A helical minibinder against a Fido domain-containing protein

The site on this Fido domain-containing protein posed a problem of mixed chemistry. Its helices and adjoining loops set nonpolar side chains beside glutamates, an arginine and a histidine, so a binder had to cover greasy surface while accommodating charged and polar groups.

Target sequence: MTVFYLTAEEVLTIADHACDDMQVAVRDIGLLESAVARPAASMFGEEAYADLFDKAAALMQSLAVNHPFLDGNKRTAWLSTMVFLRINGIELRPDIDAAEHLIISVATGDVEEIKVIAEGLRRLR

Starting binder: MSKKDEDEEDEELRELLVRMIKKRGELGEKIFEAMAEFFGIDPERLEKILKEAKEQVKEEEEEEQ

Co-folded model of the target and the binder:
């Protein structure tokens, strides 16, 4: 199965267009590139996140927690995750309150396990 | 947003899409479409921007050859 990944430049584009009056500037380019690379990470020739929703969870968590932008990290993490799933054939139709609750829980560290975050994303289908 | 501001926005989006297609091809287009949907861009506007951007990329590639 071929999975399509976002680049750091594409995530920055998403951030720039998603955040109207917010200051969207890269705070740490290394943290941005690290977050973007995480879904495709491998160890000993095996993918660290084989399932598509595990990959999406890893992306969302890394963007929200690594805080690579000065502002807008949660909104960018959410939208980047939605775009990632959409280009891989998955459309989420979330209740806005449920989606907000999930991303806040991830950003604060209340939810840390990738499998739990991935299940949260599956429930927004 | 006035009609004139909307026209300027559409030109900026077309140029963005041209850059995305040049970098990633069809995948760049798919990423743009997903973004546009979340930003609430009218489907008719989106279709026009997509068509114009694809034509521009084709013309620019022919000039580079």
């Amino acid at each position: 199965m071929t999975v399509f990944y976002l680049t750091a430049e594409e995530v920055l584009t998403i951030a720039d267009h998603a955040c109207d009056d917010m200051q969207v500037a890269v705070r740490d380019i290394g943290l941005l590139e690290s977050a973007v690379a995480r879904p495709a990470a491998s160890m000993f020739g095996e993918e660290a996140y084989a399932d598509l929703f595990d990959k999406a969870a890893a992306l969302m968590q890394s963007l929200a927690v690594n805080h690579p932008f000065l502002d807008g990290n949660k909104r960018t993490a959410w939208l980047s995750t939605m775009v990632f799933l959409r280009i891989n054939g998955i459309e989420l139709r979330p209740d806005i309150d449920a989606a907000e609750h999930l991303i806040i829980s991830v950003a604060t560290g209340d939810v840390e396990e990738i499998k739990v975050i991935a299940e949260g994303l599956r429930r927004l289908r | 947003m006035s009609k004139k501001d909307e026209d300027e926005e559409d030109e900026e989006l077309r140029e963005l899409l041209v850059r995305m297609i040049k970098k990633r091809g069809e995948l760049g287009e798919k990423i743009f479409e997903a973004m546009a949907e979340f930003f609430g861009i009218d489907p008719e506007r989106l279709e026009k921007i997509l068509k114009e951007a694809k034509e521009q990329v084709k013309e620019e590639e022919e000039e580079e050859q």

No binding was measured; every structure and effect described here came from a prediction model. Each candidate was built on the baseline, the best design up to that point, and compared with it. All replacements were in the binder.

1. On the matter of L27->H/I31->S/A34->N/F38->K, predicted binding suffered badly. These helix 2 residues had formed a nonpolar face, with L27 against target F4 and I87, I31 against target L6, E10 and I87, A34 against target V83 and R86, and F38 against target L79, M82 and V83. Making that face polar probably removed the incentive to bury it, and no reliable complex emerged.

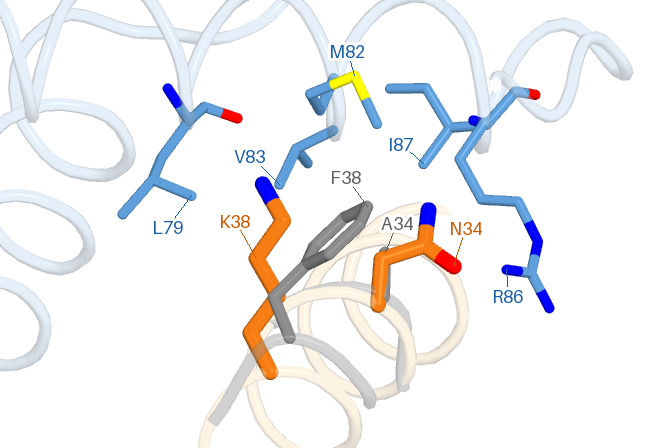
F38->K/A34->N overlaid on the baseline pose near target L79, M82, V83 and R86, with old side chains gray, new ones orange and target residues blue. The close-ups each come from a single predicted structure, whose polar contacts are dashed; the text counts only contacts that most of the models share.

2. Our model estimated that K23->H/A34->T/F38->R/F39->N greatly diminished binding. K23 in helix 1 had formed a salt bridge with target E9, and F39 in helix 2 had covered target H17 and A18. The binder's placement became uncertain, plausibly because both phenylalanines and a charge pair disappeared together.

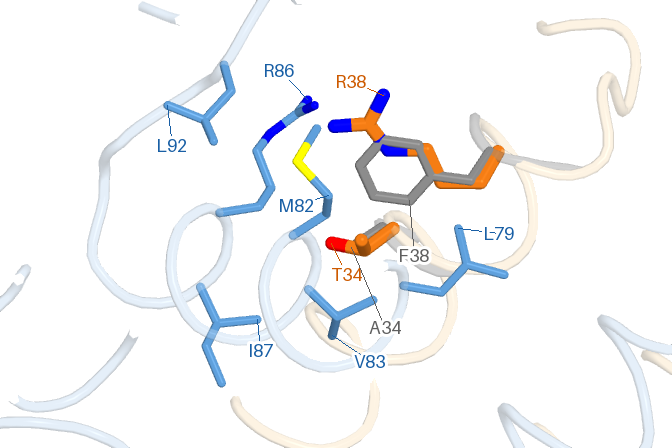
F38->R/A34->T overlaid on the baseline pose near target L79, M82, V83 and R86.

3. Against the target, the K23->M/I31->R/E37->P/F38->M form was predicted to perform far worse than the baseline. It gave up the salt bridges from K23 to target E9 and from E37 to target R86, put a charge on the nonpolar face and placed proline within helix 2. Any of these could explain why no dependable pose was found.

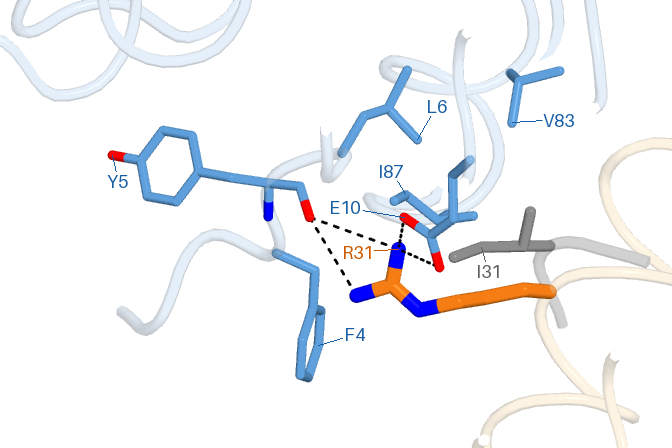
I31->R beside target L6, E10, V83 and I87.

4. Computed against the baseline, L27->P was negative for binding. Proline still touched target F4 but lost target I87, which binder K30 now contacted instead. Leucine's longer reach probably suited this patch better, and proline may also have disturbed the helix.

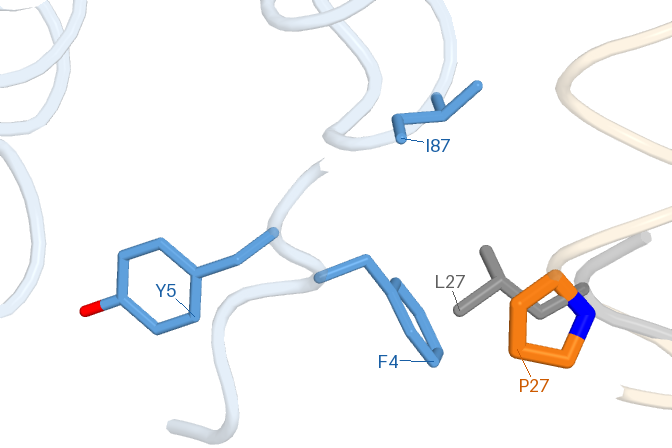
L27->P beside target F4, Y5 and I87.

5. Predicted binding with E12->S held about steady. Neither side chain made lasting contact with the target from this helix 1 position, which probably explained the indifference. The baseline kept glutamate.

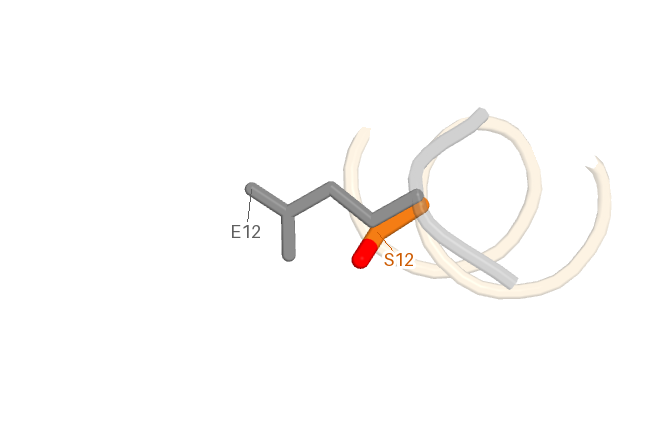
E12->S, with no target residue close enough to be drawn.

6. With K23->R/L27->Y/K30->W/F39->W, modelled binding suffered severely. Arginine preserved the charge facing target E9, but larger aromatic rings replaced L27, F39 and K30, which had only grazed target I87. The model could not place the binder with confidence, perhaps because of crowding.

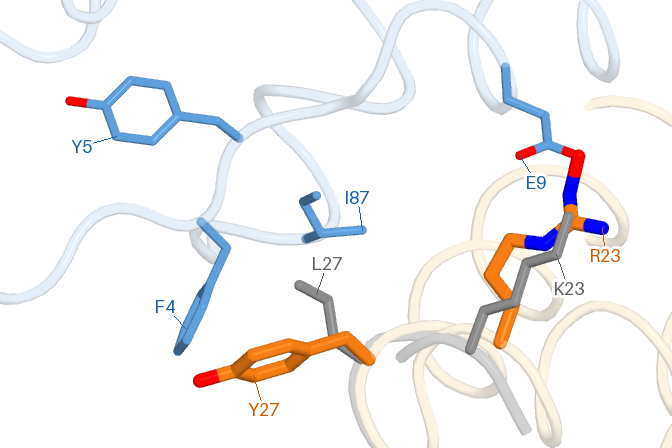
L27->Y/K23->R beside target F4, E9 and I87.

7. Our model estimated that L27->I/K30->M/I31->A/F38->W sharply diminished binding. All the new side chains were hydrophobic, yet no trustworthy pose remained. Shape may have mattered, since alanine offered less to target L6 and I87, while tryptophan needed more room near target L79 and M82.

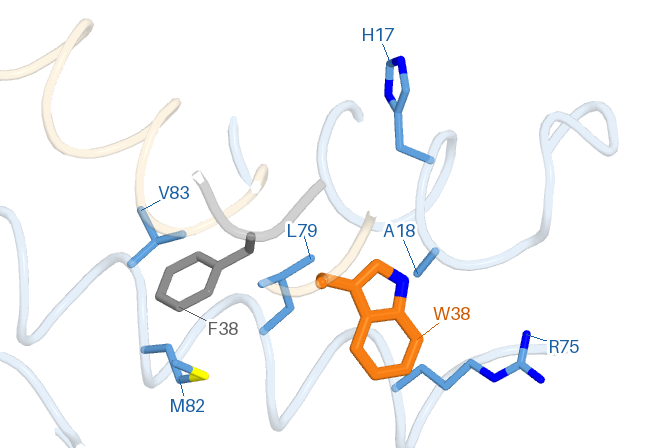
F38->W beside target L79, M82 and V83.

8. The R24->W/L27->V/F38->V/F39->G form was predicted to bind far worse than the baseline. R24 in helix 1 had formed a salt bridge with target E10 and a hydrogen bond to the backbone of target Y5. Losing arginine while shrinking the other side chains probably weakened polar and nonpolar contacts alike, and the docking was unresolved.

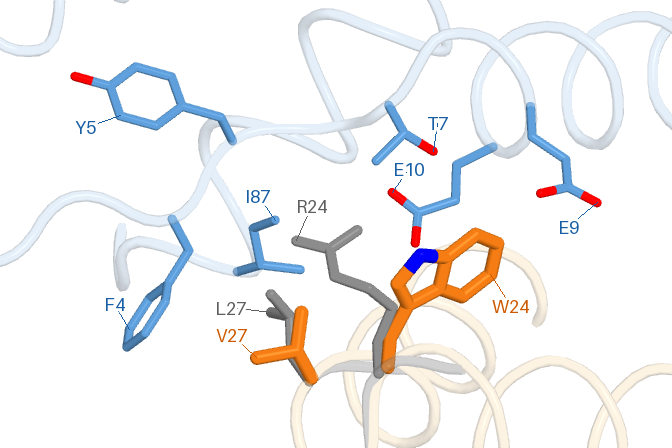
R24->W/L27->V overlaid on the baseline pose near target F4, Y5, E10 and I87.

9. The computed outcome of F39->L was positive for binding. Leucine kept the contacts with target H17 and A18 and added target L79. Binder F38 gained contact with target R86, and binder E37 no longer lay near the like charge of target E91. The smaller side chain may have let the helix settle more comfortably. This candidate became the baseline.

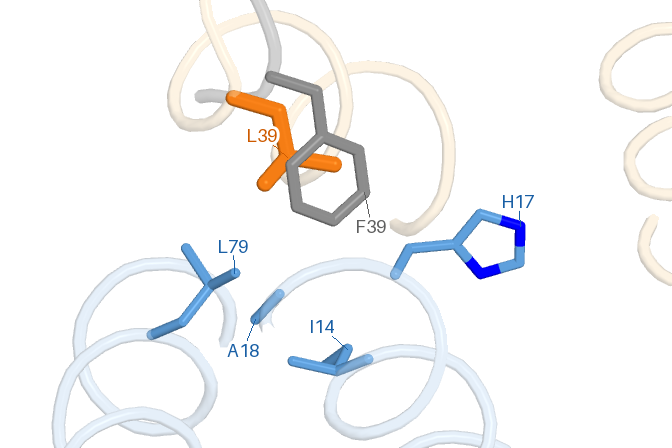
F39->L beside target I14, H17, A18 and L79.

10. Modelled binding with K30->R held roughly level. Where lysine had skimmed target I87, arginine lay against target F4 and I87 and hydrogen-bonded to the latter's backbone. Binder L39, however, lost target A18. The added contacts brought no clear advantage, and lysine stayed.

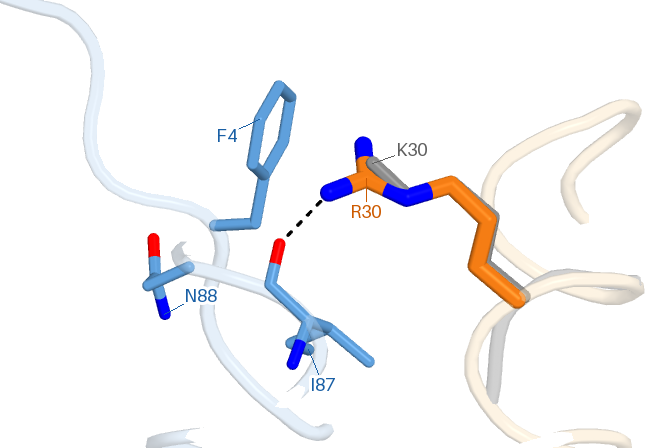
K30->R beside target F4, I87 and N88.

11. As for R24->Y, predicted binding suffered heavily. This replacement alone left the model without a credible complex. Tyrosine could donate a hydrogen bond but had no positive charge for target E10, and its rigid ring was probably ill suited to reaching the backbone of target Y5.

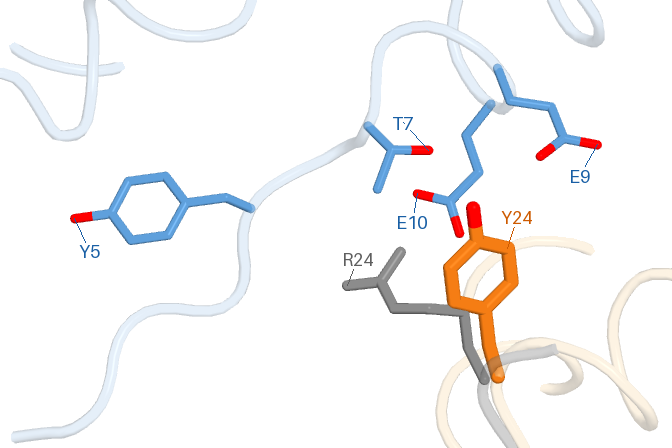
R24->Y overlaid on the baseline pose near target Y5, T7 and E10.

12. Our model estimated that E12->Q/L16->I/A34->L/F38->N greatly diminished binding. Q12 stayed off the interface, I16 touched target H17 instead of T13, and L34 kept alanine's partners. N38 retained target L79 but lost M82, V83 and R86. Binder I31 gained target V83 and binder M35 gained target H17, evidently without compensating. Losing the ring was the likeliest cause, though it was not tested alone.

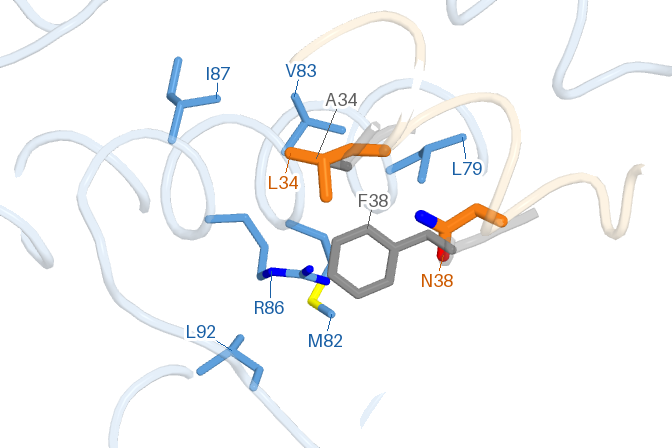
F38->N/A34->L beside target L79, M82, V83 and R86.

13. Against the target, the L13->R/R24->F/E37->L/F38->Y form was predicted to fare far worse than the baseline. L13 in helix 1 had only brushed target H17, but R24 and E37 had supplied salt bridges to target E10 and R86. No reliable pose survived. The failure of R24->Y suggested that losing arginine could suffice, so little could be inferred about Y38.

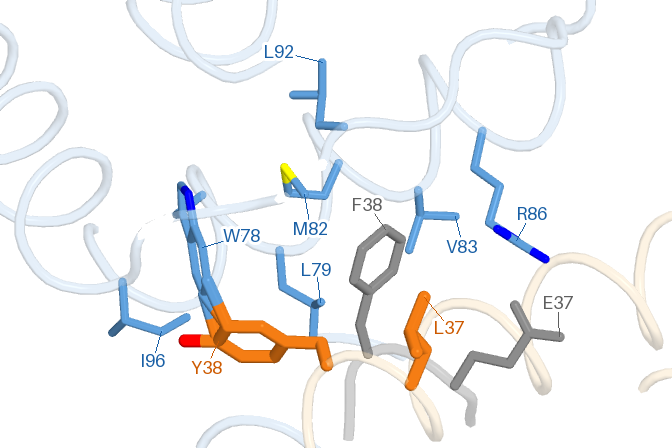
F38->Y/E37->L beside target L79, M82, R86 and L92.

14. Computed against the baseline, L39->T was essentially flat for binding. Threonine hydrogen-bonded to target H17 and kept touching it and target L79, but lost target A18. Binder I31 gained target V83 as binder F38 lost it, and binder M35 reached target H17. The polar bond may have offset the reduced nonpolar coverage. Leucine was retained.

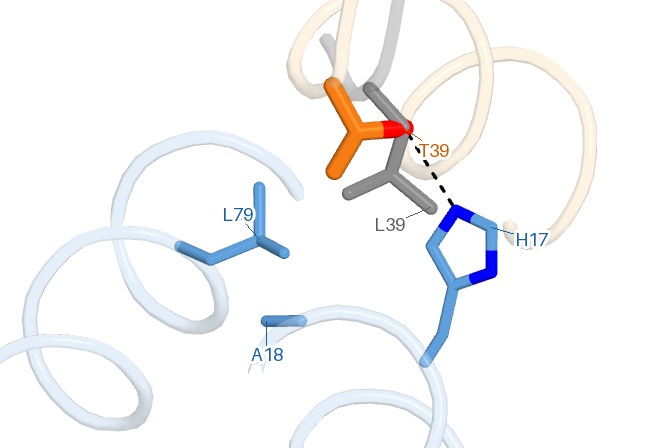
L39->T beside target H17, A18 and L79.

15. Predicted binding with R24->G worsened greatly. Glycine lost both the salt bridge to target E10 and the hydrogen bond to target Y5, and a new contact between binder L16 and target H17 did not make up for them. Since both a bulky ring and the absence of a side chain failed here, arginine's own interactions were probably what mattered.

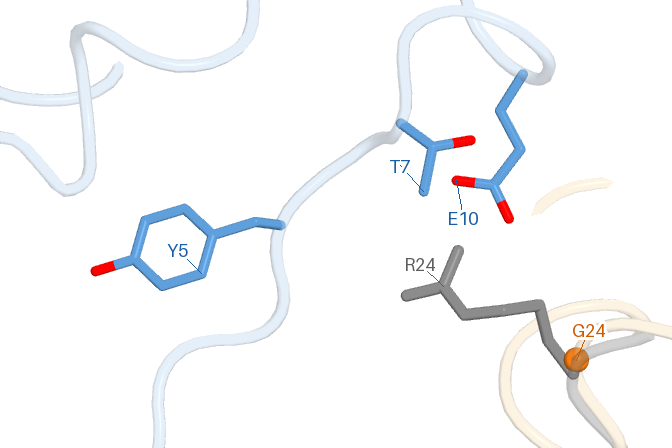
R24->G beside target Y5, T7 and E10.

16. With E12->Q/I31->N/A34->P/M35->A, modelled binding suffered drastically, and the binder had no well-defined placement. M35 had lain across target T13 and I14. Trimming it, making position 31 polar and inserting proline between them probably undermined the middle of helix 2.

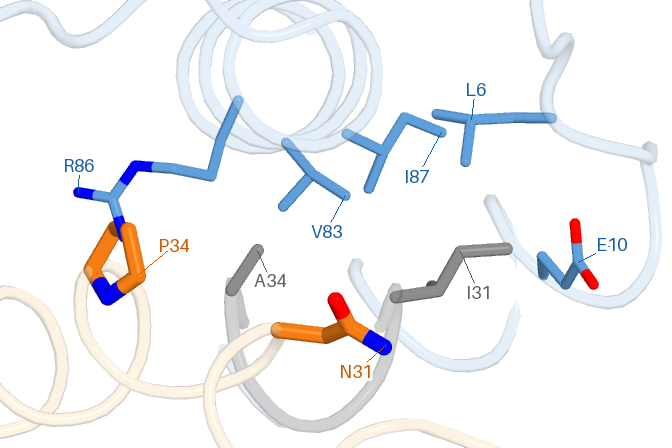
I31->N/A34->P overlaid on the baseline pose near target L6, E10, V83 and I87.

17. Our model estimated that R24->K/K30->G/F38->L/L39->V strongly diminished binding, leaving no convincing pose. Lysine kept the charge facing target E10 but lacked arginine's branched array of hydrogen-bond donors. Glycine could also have loosened helix 2, and positions 38 and 39 both shrank, so lysine could not be singled out.

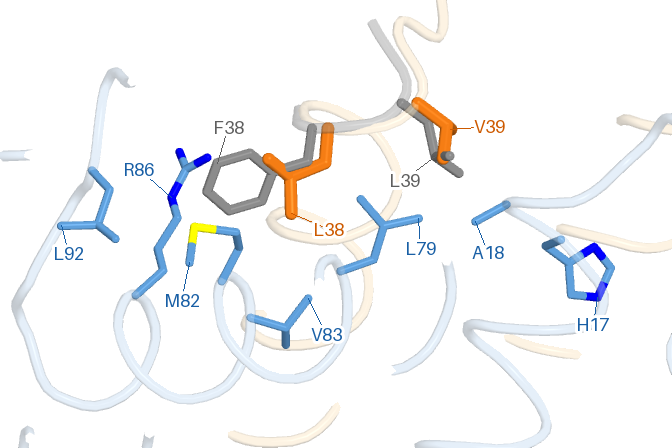
F38->L/L39->V beside target H17, L79, M82 and V83.

18. Against the target, the D5->E/E12->S/L13->Y/F38->Y form was predicted to perform better than the baseline. E5 and S12 made no lasting target contact, while Y13 rested against target H17, which leucine had only brushed. Y38 kept target L79 and M82, gave up V83 and R86, and hydrogen-bonded to the backbone of target L92. Binder M35 gained target H17, and binder L39 lost target A18. The tyrosines were the likeliest contributors, but neither was tested alone. All these replacements were carried forward.

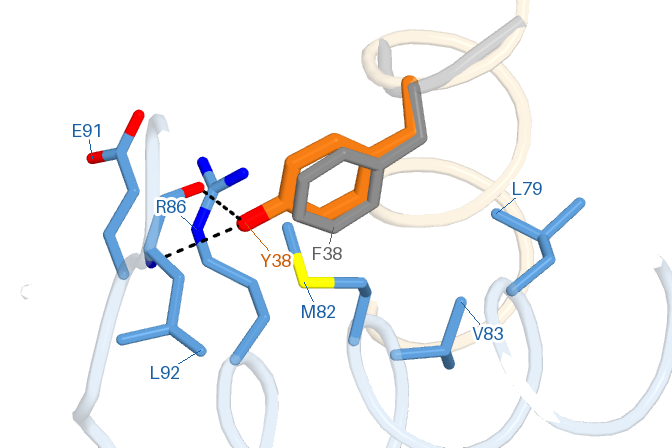
F38->Y beside target L79, M82, V83, R86 and L92.

Candidate 18 was the best design overall, combining D5->E/E12->S/L13->Y/F38->Y with the earlier F39->L. Its predicted binding exceeded that of the starting binder, and its interface was modelled with confidence.

Final binder: MSKKEEDEEDESYRELLVRMIKKRGELGEKIFEAMAEYLGIDPERLEKILKEAKEQVKEEEEEEQ

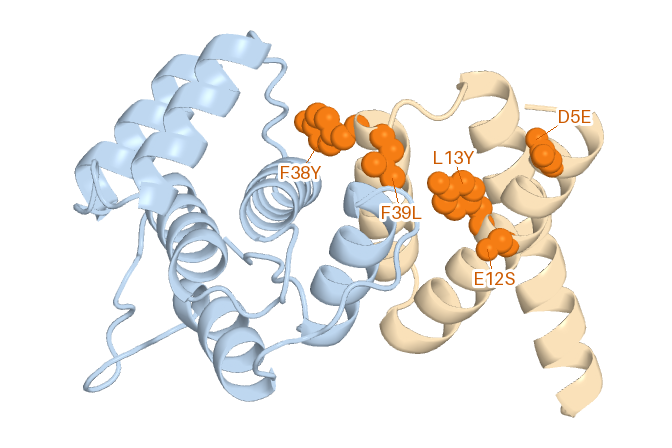
The whole final complex, with the target pale blue, the binder pale orange and side chains that differ from the start shown as orange spheres.

The predictions favored a largely nonpolar helix 2 face, held in place by polar contacts. The clearest preference was for arginine at binder position 24, engaging target E10 and the backbone of target Y5. Leucine at 27 suited target F4 and I87, while I31, A34 and M35 continued the face, although their individual contributions were not isolated. Position 38 appeared to want a phenylalanine-sized ring against target L79 and M82, with tyrosine able to bond to the backbone of target L92. At 39, leucine was preferred to phenylalanine, and threonine did about as well as leucine. The best design also placed Y13 against target H17 and L16 against target T13, and kept salt bridges from K23 to target E9 and from E37 to target R86.

The predictions argued against removing R24, putting proline in helix 2, or making several residues of the nonpolar face polar, smaller or much bulkier at once. Serine at 12 and arginine at 30 were tolerated, but neither helped on its own.